# Fitting a nanobody to a greasy, acidic face of a DUF5675 protein

The target is a DUF5675 family protein from Roseomonas, and its chosen site asks for two things at once. Leucine and aromatic side chains form an oily surface that rewards close, water-excluding contact. Beside them, a helix carries several glutamates, which call for positive charge or hydrogen bonds. A binder has to cover the grease without stranding the acids.

The binder is a nanobody, and both chains are numbered sequentially from their first residue. Nothing here was measured in a laboratory: the structures are computed, and each effect is called from how a structure prediction model rates the interface.

Target sequence: MARKVVTYERGTTYISNIVAGSTPCYGLVGTLWIGGLAFDTLERFELDLKTKDYVHLPKGDYQRAVMYWHSGKKRVIHPWAGKAPSQKQENILIHAGTKPSHFEGCLGVGFLEKAGSAQELRYDKESLELIWEQAGGVPGKQEGWNASSPIVLFRVLNAFPDRTALRPHSG

Starting nanobody: EVQLVESGGGLVQTGDSLRLSCAASGSISSVNHMAWFRQAPGKQRELVARVNSEGTAFYADFAKVRFTISRDTAKQTVYLQMSSLRPEDTAVYYCAVFGKSSLYWGQGTQVTVSS

Predicted starting complex, target first:
Amino acid sequence: MARKVVTYERGTTYISNIVAGSTPCYGLVGTLWIGGLAFDTLERFELDLKTKDYVHLPKGDYQRAVMYWHSGKKRVIHPWAGKAPSQKQENILIHAGTKPSHFEGCLGVGFLEKAGSAQELRYDKESLELIWEQAGGVPGKQEGWNASSPIVLFRVLNAFPDRTALRPHSG
Amino acid sequence: EVQLVESGGGLVQTGDSLRLSCAASGSISSVNHMAWFRQAPGKQRELVARVNSEGTAFYADFAKVRFTISRDTAKQTVYLQMSSLRPEDTAVYYCAVFGKSSLYWGQGTQVTVSS
Repeated sequence: MARKVVTYERGTTYISNIVAGSTPCYGLVGTLWIGGLAFDTLERFELDLKTKDYVHLPKGDYQRAVMYWHSGKKRVIHPWAGKAPSQKQENILIHAGTKPSHFEGCLGVGFLEKAGSAQELRYDKESLELIWEQAGGVPGKQEGWNASSPIVLFRVLNAFPDRTALRPHSG
Repeated sequence: EVQLVESGGGLVQTGDSLRLSCAASGSISSVNHMAWFRQAPGKQRELVARVNSEGTAFYADFAKVRFTISRDTAKQTVYLQMSSLRPEDTAVYYCAVFGKSSLYWGQGTQVTVSS
């Protein structure tokens, strides 16, 4: 049976939030799908061109992406498990979180919705469980990375966009 | 595009049973998971149970013993059988469908459990 494919496509809009005492945190909006399920994403980045950005996953196919229960991040997708060119790339996960500030170079998945005057992901944890099940995970099973962990093809359809072309997301 | 219609809610007494139904229509060939969520006053919407196209179910901890989700795939209809209802089960219950384009919601059906 062929591996399930998790496909990620970056959009052209972003959301932001501010943690008290800090500069704005930015999350690029995109789409992730597996099988017949589709989700919104947030990818942490720096909008200010004078600030060094985070490392991002290049466009391409990640043949050894693994899903498992991470001790700190709970359910994760780990695109570059064990073979990344750098540790920063190896540490890129898709994990639970609702706002850009919840990610330091990582990605979130869920359904982008208004929360008062701001926007955030909703159902982030449920979304990861649904993806886990589509990937062949046993519903509710919470095991760390092991020989039975689902392996998926993680496909990034496009490069991180030119930051000068990005616009605020309008919900 | 998927449209969802819930039914079966109402006012019941503690200890009663109630069966909720939700029929999906429209572009139903893309329906993968069907679910029930609930939202009590002043609380966030929370998962009750979900079921995939093969009939495999998952339940929130509070629902594991007292509630049963089931699905008729031919009709694209999902059911929630609720037993031994308690006042804390009072909420608007929402049907949800996870499909190719988005998460789709029904309008909700009120369940009120009096003591």

On the target, L37, A38 and F111 lie in strands, E126, L130, E133 and Q134 in helices, and G36, Y123, P139 and G140 in loops. In the starting model, the nanobody's CDR1 places N32 by L37 and H33 by L130 and E133. In CDR2, R50 forms a salt bridge with E133, while F58 covers P139 and G140. In CDR3, F98 and L103 share F111, and the backbones of G99 and K100 hydrogen-bond to those of A38 and G36. Framework residues F37 and W105 rest against Y123.

## H33→Y with L103→P

This step swaps H33 in CDR1 to Y and L103 in CDR3 to P. The pair ranks higher than the starting design and becomes the baseline. H33 touches target L130 and hydrogen-bonds to E133. Y33 keeps both and adds L37 and Q134, with a hydrogen bond to Q134 as well. P103 keeps F111 but gives up Y123. A likely reason for the gain is that tyrosine offers both an aromatic ring and a hydroxyl to a site that is part oily, part polar. The two swaps are not separated, so P103 may be helping, neutral or costly.

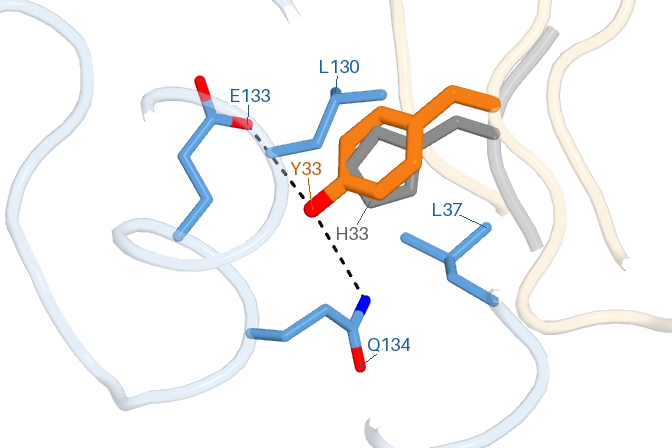
H33→Y beside target residues L37, L130, E133 and Q134, with the old side chain gray, the new one orange and the target blue. Throughout, dashed lines are the polar contacts of just the one model drawn; the text goes by what most predictions agree on, which may be fewer bonds.

## F58→M with F98→V

Here F58 in CDR2 becomes M and F98 in CDR3 becomes V. Together they are predicted to destabilize the complex strongly, and the baseline stands. F58 had covered target P139 and G140, and F98 had sat against F111 and L130. The model finds no placement it trusts for the variant, so its new contacts cannot be read. Both swaps remove an aromatic ring from an oily contact, which may be the cost, though the pair does not show which loss matters more.

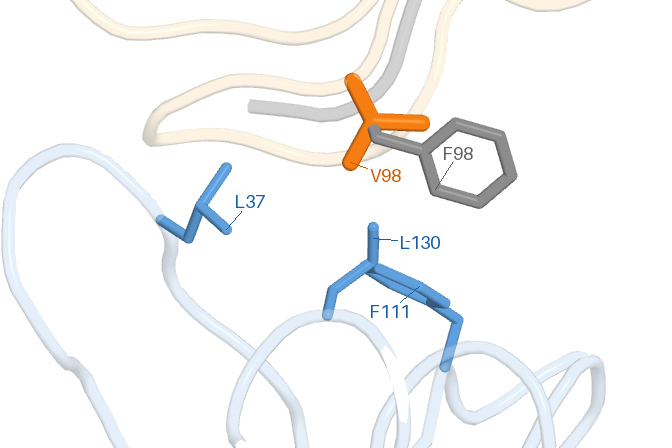
F98→V laid onto the earlier design's pose, near target residues L37, F111 and L130.

## Y33→W with F98→I

Y33 becomes W and F98 becomes I. The result underperforms the baseline in silico by a wide margin and is dropped. Y33 had reached target L37, L130, E133 and Q134, hydrogen-bonding to the last two; F98 had filled the space by F111 and L130. No reliable arrangement emerges for the replacements. Tryptophan is bulkier than tyrosine and lacks its hydroxyl, which may suit this mixed patch less well, but the simultaneous change at F98 leaves that open.

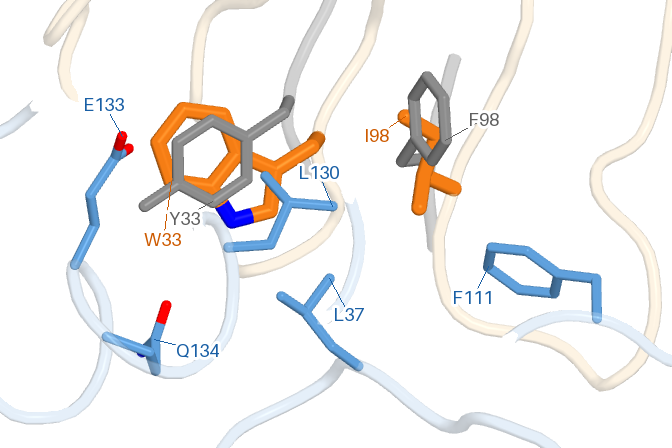
Y33→W and F98→I, with target residues L37, F111, L130, E133 and Q134.

## Y33→M with G99→Y

Y33 becomes M, and G99, in CDR3, becomes Y. This pair ranks lower than the baseline, a clear loss though not among the largest kind, and is not kept. Y33 supplied hydrogen bonds to target E133 and Q134, while G99 used its backbone to bond with that of A38. The variant's pose is too uncertain to show what replaces them. Methionine cannot offer the hydroxyl's hydrogen bonds, a plausible part of the loss; the share owed to Y99 is unknown.

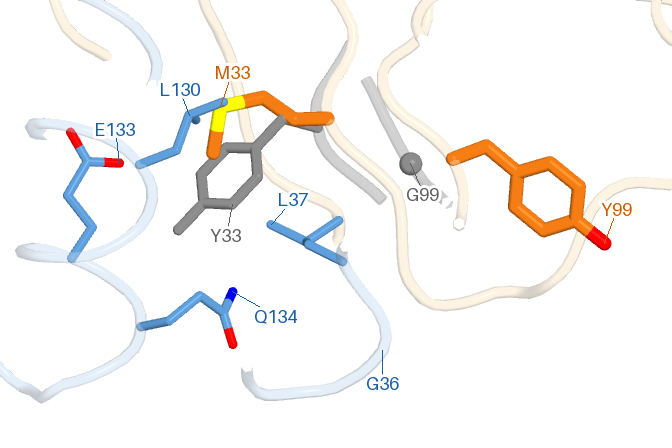
Y33→M and G99→Y, with target residues G36, L37, L130, E133 and Q134.

## V31→S with F58→L

V31 in CDR1 becomes S, and F58 in CDR2 becomes L. The pair is predicted to destabilize the complex by a large margin, so the baseline is unchanged. V31 had lain against target G36, and F58 against P139 and G140. Neither new side chain can be placed with confidence. Leucine is still oily but has no flat ring, so an aromatic preference at 58 is one reading; the loss of V31's hydrophobic surface is another candidate.

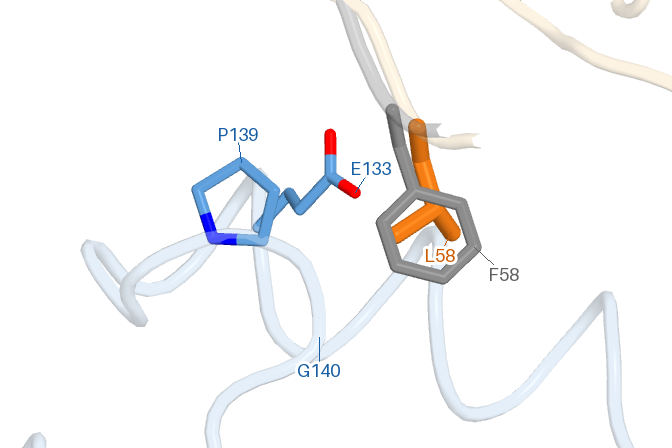
F58→L near target residues E133, P139 and G140.

## S102→G with P103→L

Two neighbors in CDR3 change: S102 becomes G, and P103 returns to the L of the starting design. This version outperforms the baseline in silico by a large margin and replaces it. L103 keeps target F111 and regains Y123, which P103 did not touch. G102 stays at the fringe, grazing A38 and F111, where S102 had only brushed F111. V31 loses its contact with G36, evidently an affordable loss here. Leucine's larger oily surface probably helps, but the credit is shared with G102.

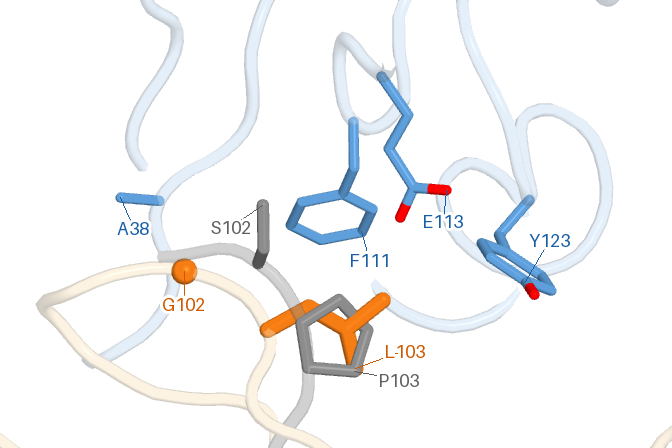
S102→G and P103→L, with target residues A38, F111, E113 and Y123.

## N32→E with F98→Y

N32 in CDR1 becomes E, and F98 in CDR3 becomes Y. The double swap ranks far lower than the baseline, which stays in place. E32 keeps N32's contact with target L37 and adds G36, yet Y98 holds only L130, losing F111. The backbone hydrogen bond between G99 and target A38 also disappears. E32 adds negative charge to a site already rich in glutamate, which may work against it, but the two swaps cannot be told apart.

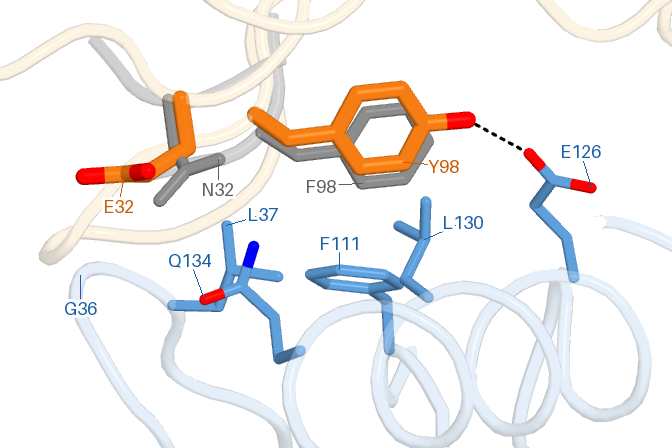
N32→E and F98→Y, with target residues G36, L37, F111, E126, L130 and Q134.

## Y33→L with F58→Y

Y33 becomes L and F58 becomes Y. Predicted stability drops sharply, and neither swap is carried forward. In the current baseline, Y33 touches target L37, L130 and E133 and hydrogen-bonds to E133; L33 retains only L130. At the other end of the site, Y58 still meets P139 but lets go of G140. Leucine's side chain cannot hydrogen-bond, so E133 loses its polar partner at this position, a probable contributor alongside whatever Y58 costs.

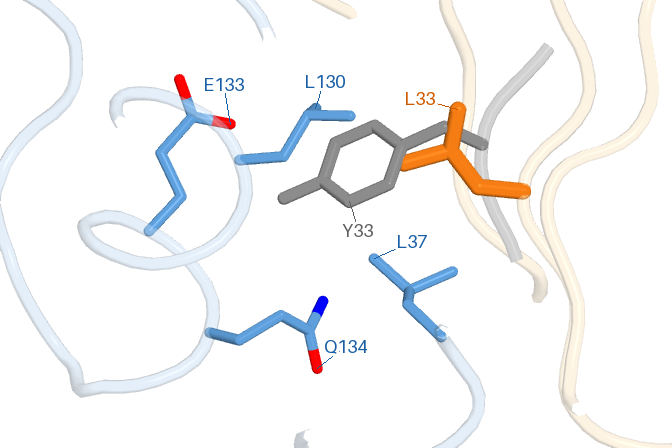
Y33→L near target residues L37, L130, E133 and Q134.

## Y33→L with F98→Y

L33 appears again, now with F98 changed to Y. The combination underperforms the baseline heavily in silico, and the baseline holds. This time L33 keeps both target L37 and L130, and Y98 keeps both F111 and L130. What goes missing is Y33's hydrogen bond to E133, along with F58's contact with G140. Most of the oily contact survives, so the lost polar contact may matter, as may the extra hydroxyl that Y98 brings to a greasy spot.

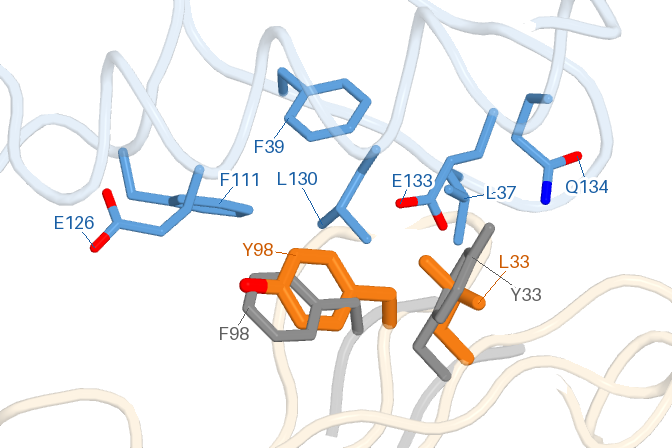
Y33→L and F98→Y, with target residues L37, F39, F111, E126, L130, E133 and Q134.

## G99→L with G102→N

Both CDR3 glycines gain side chains: G99 becomes L and G102 becomes N. The pair is predicted to be strongly destabilizing and is set aside. L99 makes no lasting contact with the target, and the backbone hydrogen bond from position 99 to A38 is gone. K100's backbone picks up a bond to A38, but that does not rescue the ranking. N102 still grazes F111 and no longer reaches A38. Added bulk where glycine had none is a reasonable suspect, at either position.

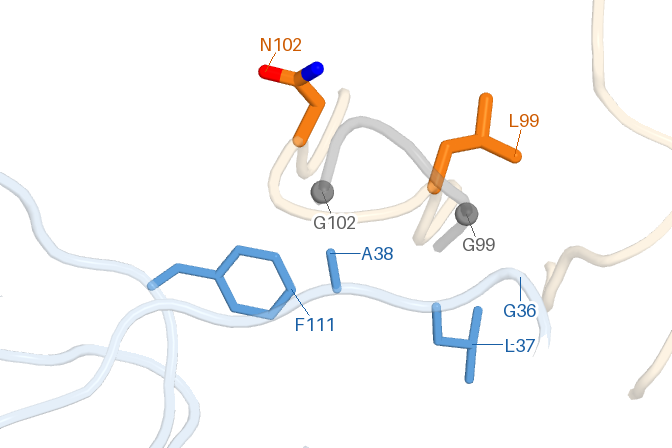
G99→L and G102→N, with target residues G36, L37, A38 and F111.

## T56→S with A57→P

In CDR2, T56 becomes S and A57 becomes P. The pair ranks higher than the baseline and is carried forward. None of the four side chains, old or new, makes a steady contact with the target, so direct contact does not explain the gain. Proline does restrict a backbone, and a steadier loop is conceivable, but that remains a guess, and S56 may share the effect.

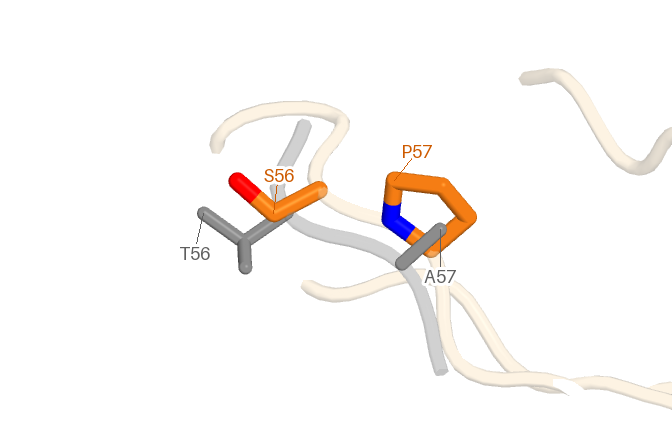
T56→S and A57→P in CDR2, with no target residue close enough to be drawn.

## F98→L with L103→I

F98 becomes L and L103 becomes I, both in CDR3. The outcome is a large predicted loss, and the baseline remains. F98 now lies against target E126 as well as F111 and L130, while L103 spans F111 and Y123. The model offers no dependable pose for the new pair. Both replacements are hydrophobic, so oiliness alone seems insufficient; the missing ring at 98 may count, though I103's different shape could too.

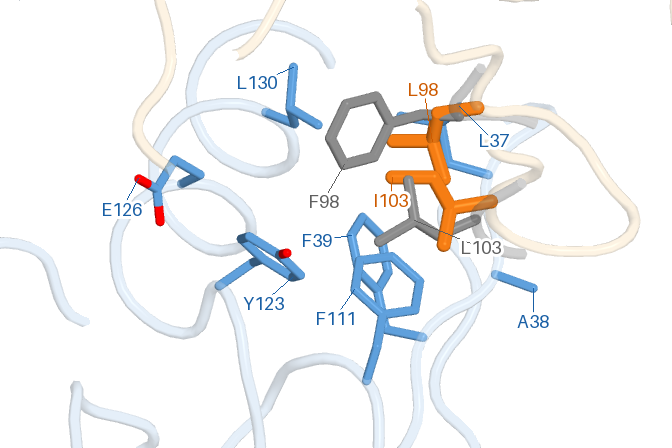
F98→L and L103→I, with target residues L37, A38, F39, F111, Y123, E126 and L130.

## Y33→L with F98→Q

Y33 becomes L once more, and F98 becomes Q. This variant ranks far lower than the baseline and goes no further. Y33 had combined contacts to target L37 and L130 with a hydrogen bond to E133; F98 had covered F111, E126 and L130. Their replacements have no trustworthy placement. Glutamine puts a polar group where the target is largely oily, a likely penalty, with the loss of Y33 confounding the picture.

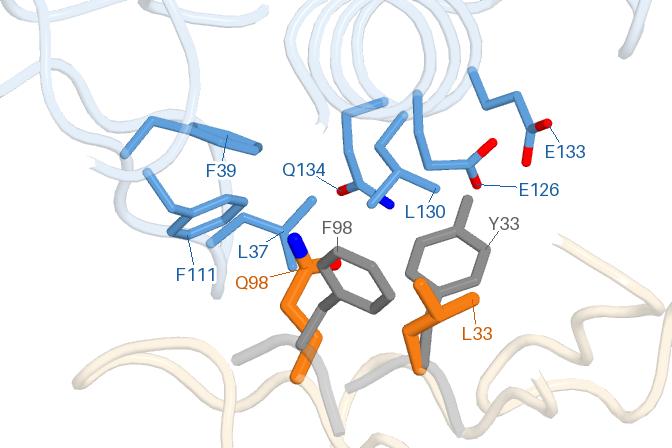
Y33→L and F98→Q laid onto the earlier design's pose, with target residues L37, F39, F111, E126, L130, E133 and Q134.

## S30→R with R50→S

S30 in CDR1 becomes R, while R50 in CDR2 becomes S. The exchange is predicted to destabilize the complex severely, leaving the baseline as it was. S30 had only skimmed target G36. R50 had been doing far more, with salt bridges to E126 and E133 and contact with L130. No settled pose shows whether R30 finds a partner. Serine carries no charge to pair with the glutamates, which plausibly accounts for much of the loss, although R30's own effect is untested.

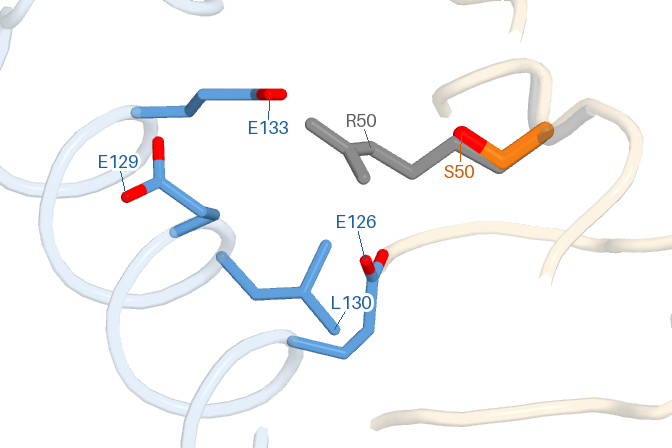
R50→S laid onto the earlier design's pose, near target residues E126, E129, L130 and E133.

## Y33→W with F58→A

Y33 becomes W again, this time with F58 cut back to A. The pair underperforms the baseline by a wide margin in silico and is rejected. Y33 had served target L37, L130 and E133, and F58 had covered P139 and G140. The variant's contacts cannot be read with confidence. Alanine is too small to replace phenylalanine's surface, a likely cost, while W33's contribution stays unresolved.

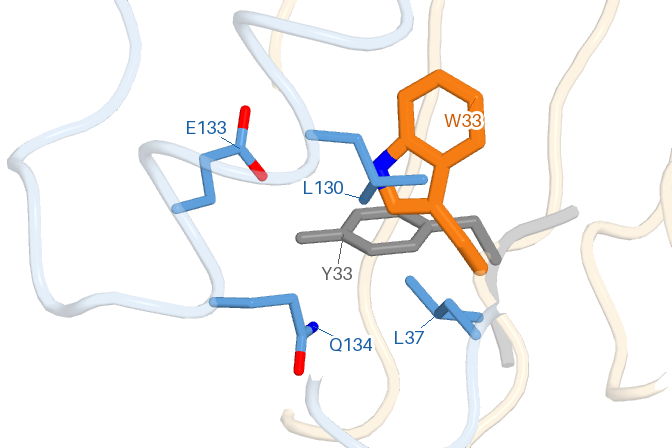
Y33→W near target residues L37, L130, E133 and Q134.

## F98→V with L103→F

F98 becomes V and L103 becomes F, moving the aromatic ring from one CDR3 position to the other. The complex is predicted to be much less stable, and the baseline is retained. F98 had met target F111, E126 and L130; L103 had met F111 and Y123. The new arrangement has no reliable pose. A ring at 103 apparently does not make up for a smaller, non-aromatic side chain at 98, though F103 may also fit poorly.

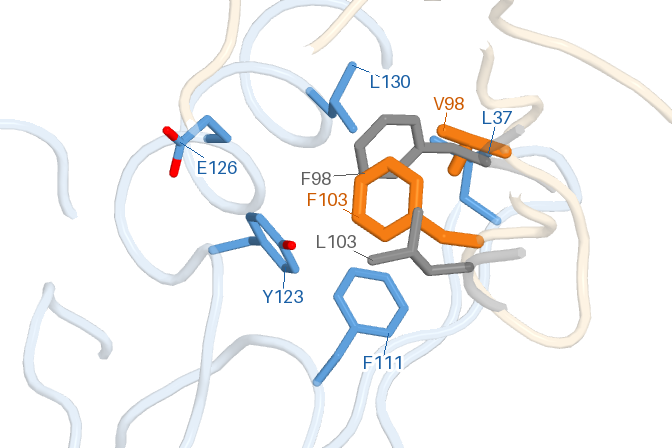
F98→V and L103→F, with target residues L37, F111, Y123, E126 and L130.

## The overall best

The best design is the one reached with T56→S and A57→P. Relative to the start it carries H33→Y, T56→S, A57→P and S102→G, with L103 as it was originally. It ranks far higher than the starting design, and its predicted interface is confident.

Final nanobody: EVQLVESGGGLVQTGDSLRLSCAASGSISSVNYMAWFRQAPGKQRELVARVNSEGSPFYADFAKVRFTISRDTAKQTVYLQMSSLRPEDTAVYYCAVFGKSGLYWGQGTQVTVSS

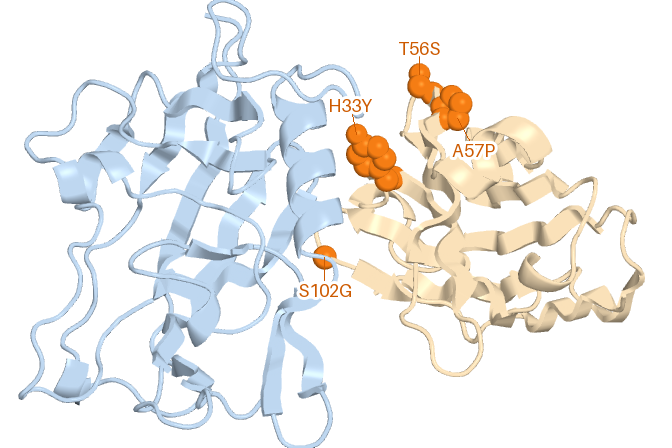
The whole final complex, target pale blue and nanobody pale orange, with the side chains that differ from the start shown as orange spheres.

## What this target wants from a binder

The predictions favor phenylalanine at binder position 98, against target F111, E126 and L130. Valine, isoleucine, leucine, glutamine and tyrosine all come with large losses there, though always beside a second swap. Position 58 follows the same pattern: phenylalanine covers P139 and G140, and methionine, leucine, tyrosine and alanine all sit in losing pairs.

At position 33, tyrosine is favored for joining oily contact with L37 and L130 to a hydrogen bond with E133. Leucine, methionine and tryptophan all appear in designs that rank lower, again never alone. At position 50, a positive charge facing E126 and E133 looks valuable, on the evidence of one paired swap. Extra negative charge nearby, as with E32, looks unwise on similarly thin evidence.

In CDR3, glycine at 99 is the safer choice, since its backbone bonds with A38 and both bulkier replacements came with losses. Glycine at 102 accompanies a large gain and asparagine a large loss. Leucine at 103 reaches both F111 and Y123; proline there featured in one early gain, but returning to leucine alongside G102 did much better. F37 and W105, which rest against Y123, were never varied, so keeping them is caution rather than a lesson.

Finally, S56 and P57 show that residues away from the interface can shift the prediction too, for reasons the contacts do not reveal. The most useful next comparison would be single swaps at 33, 58 and 98, which would show how much each position carries by itself.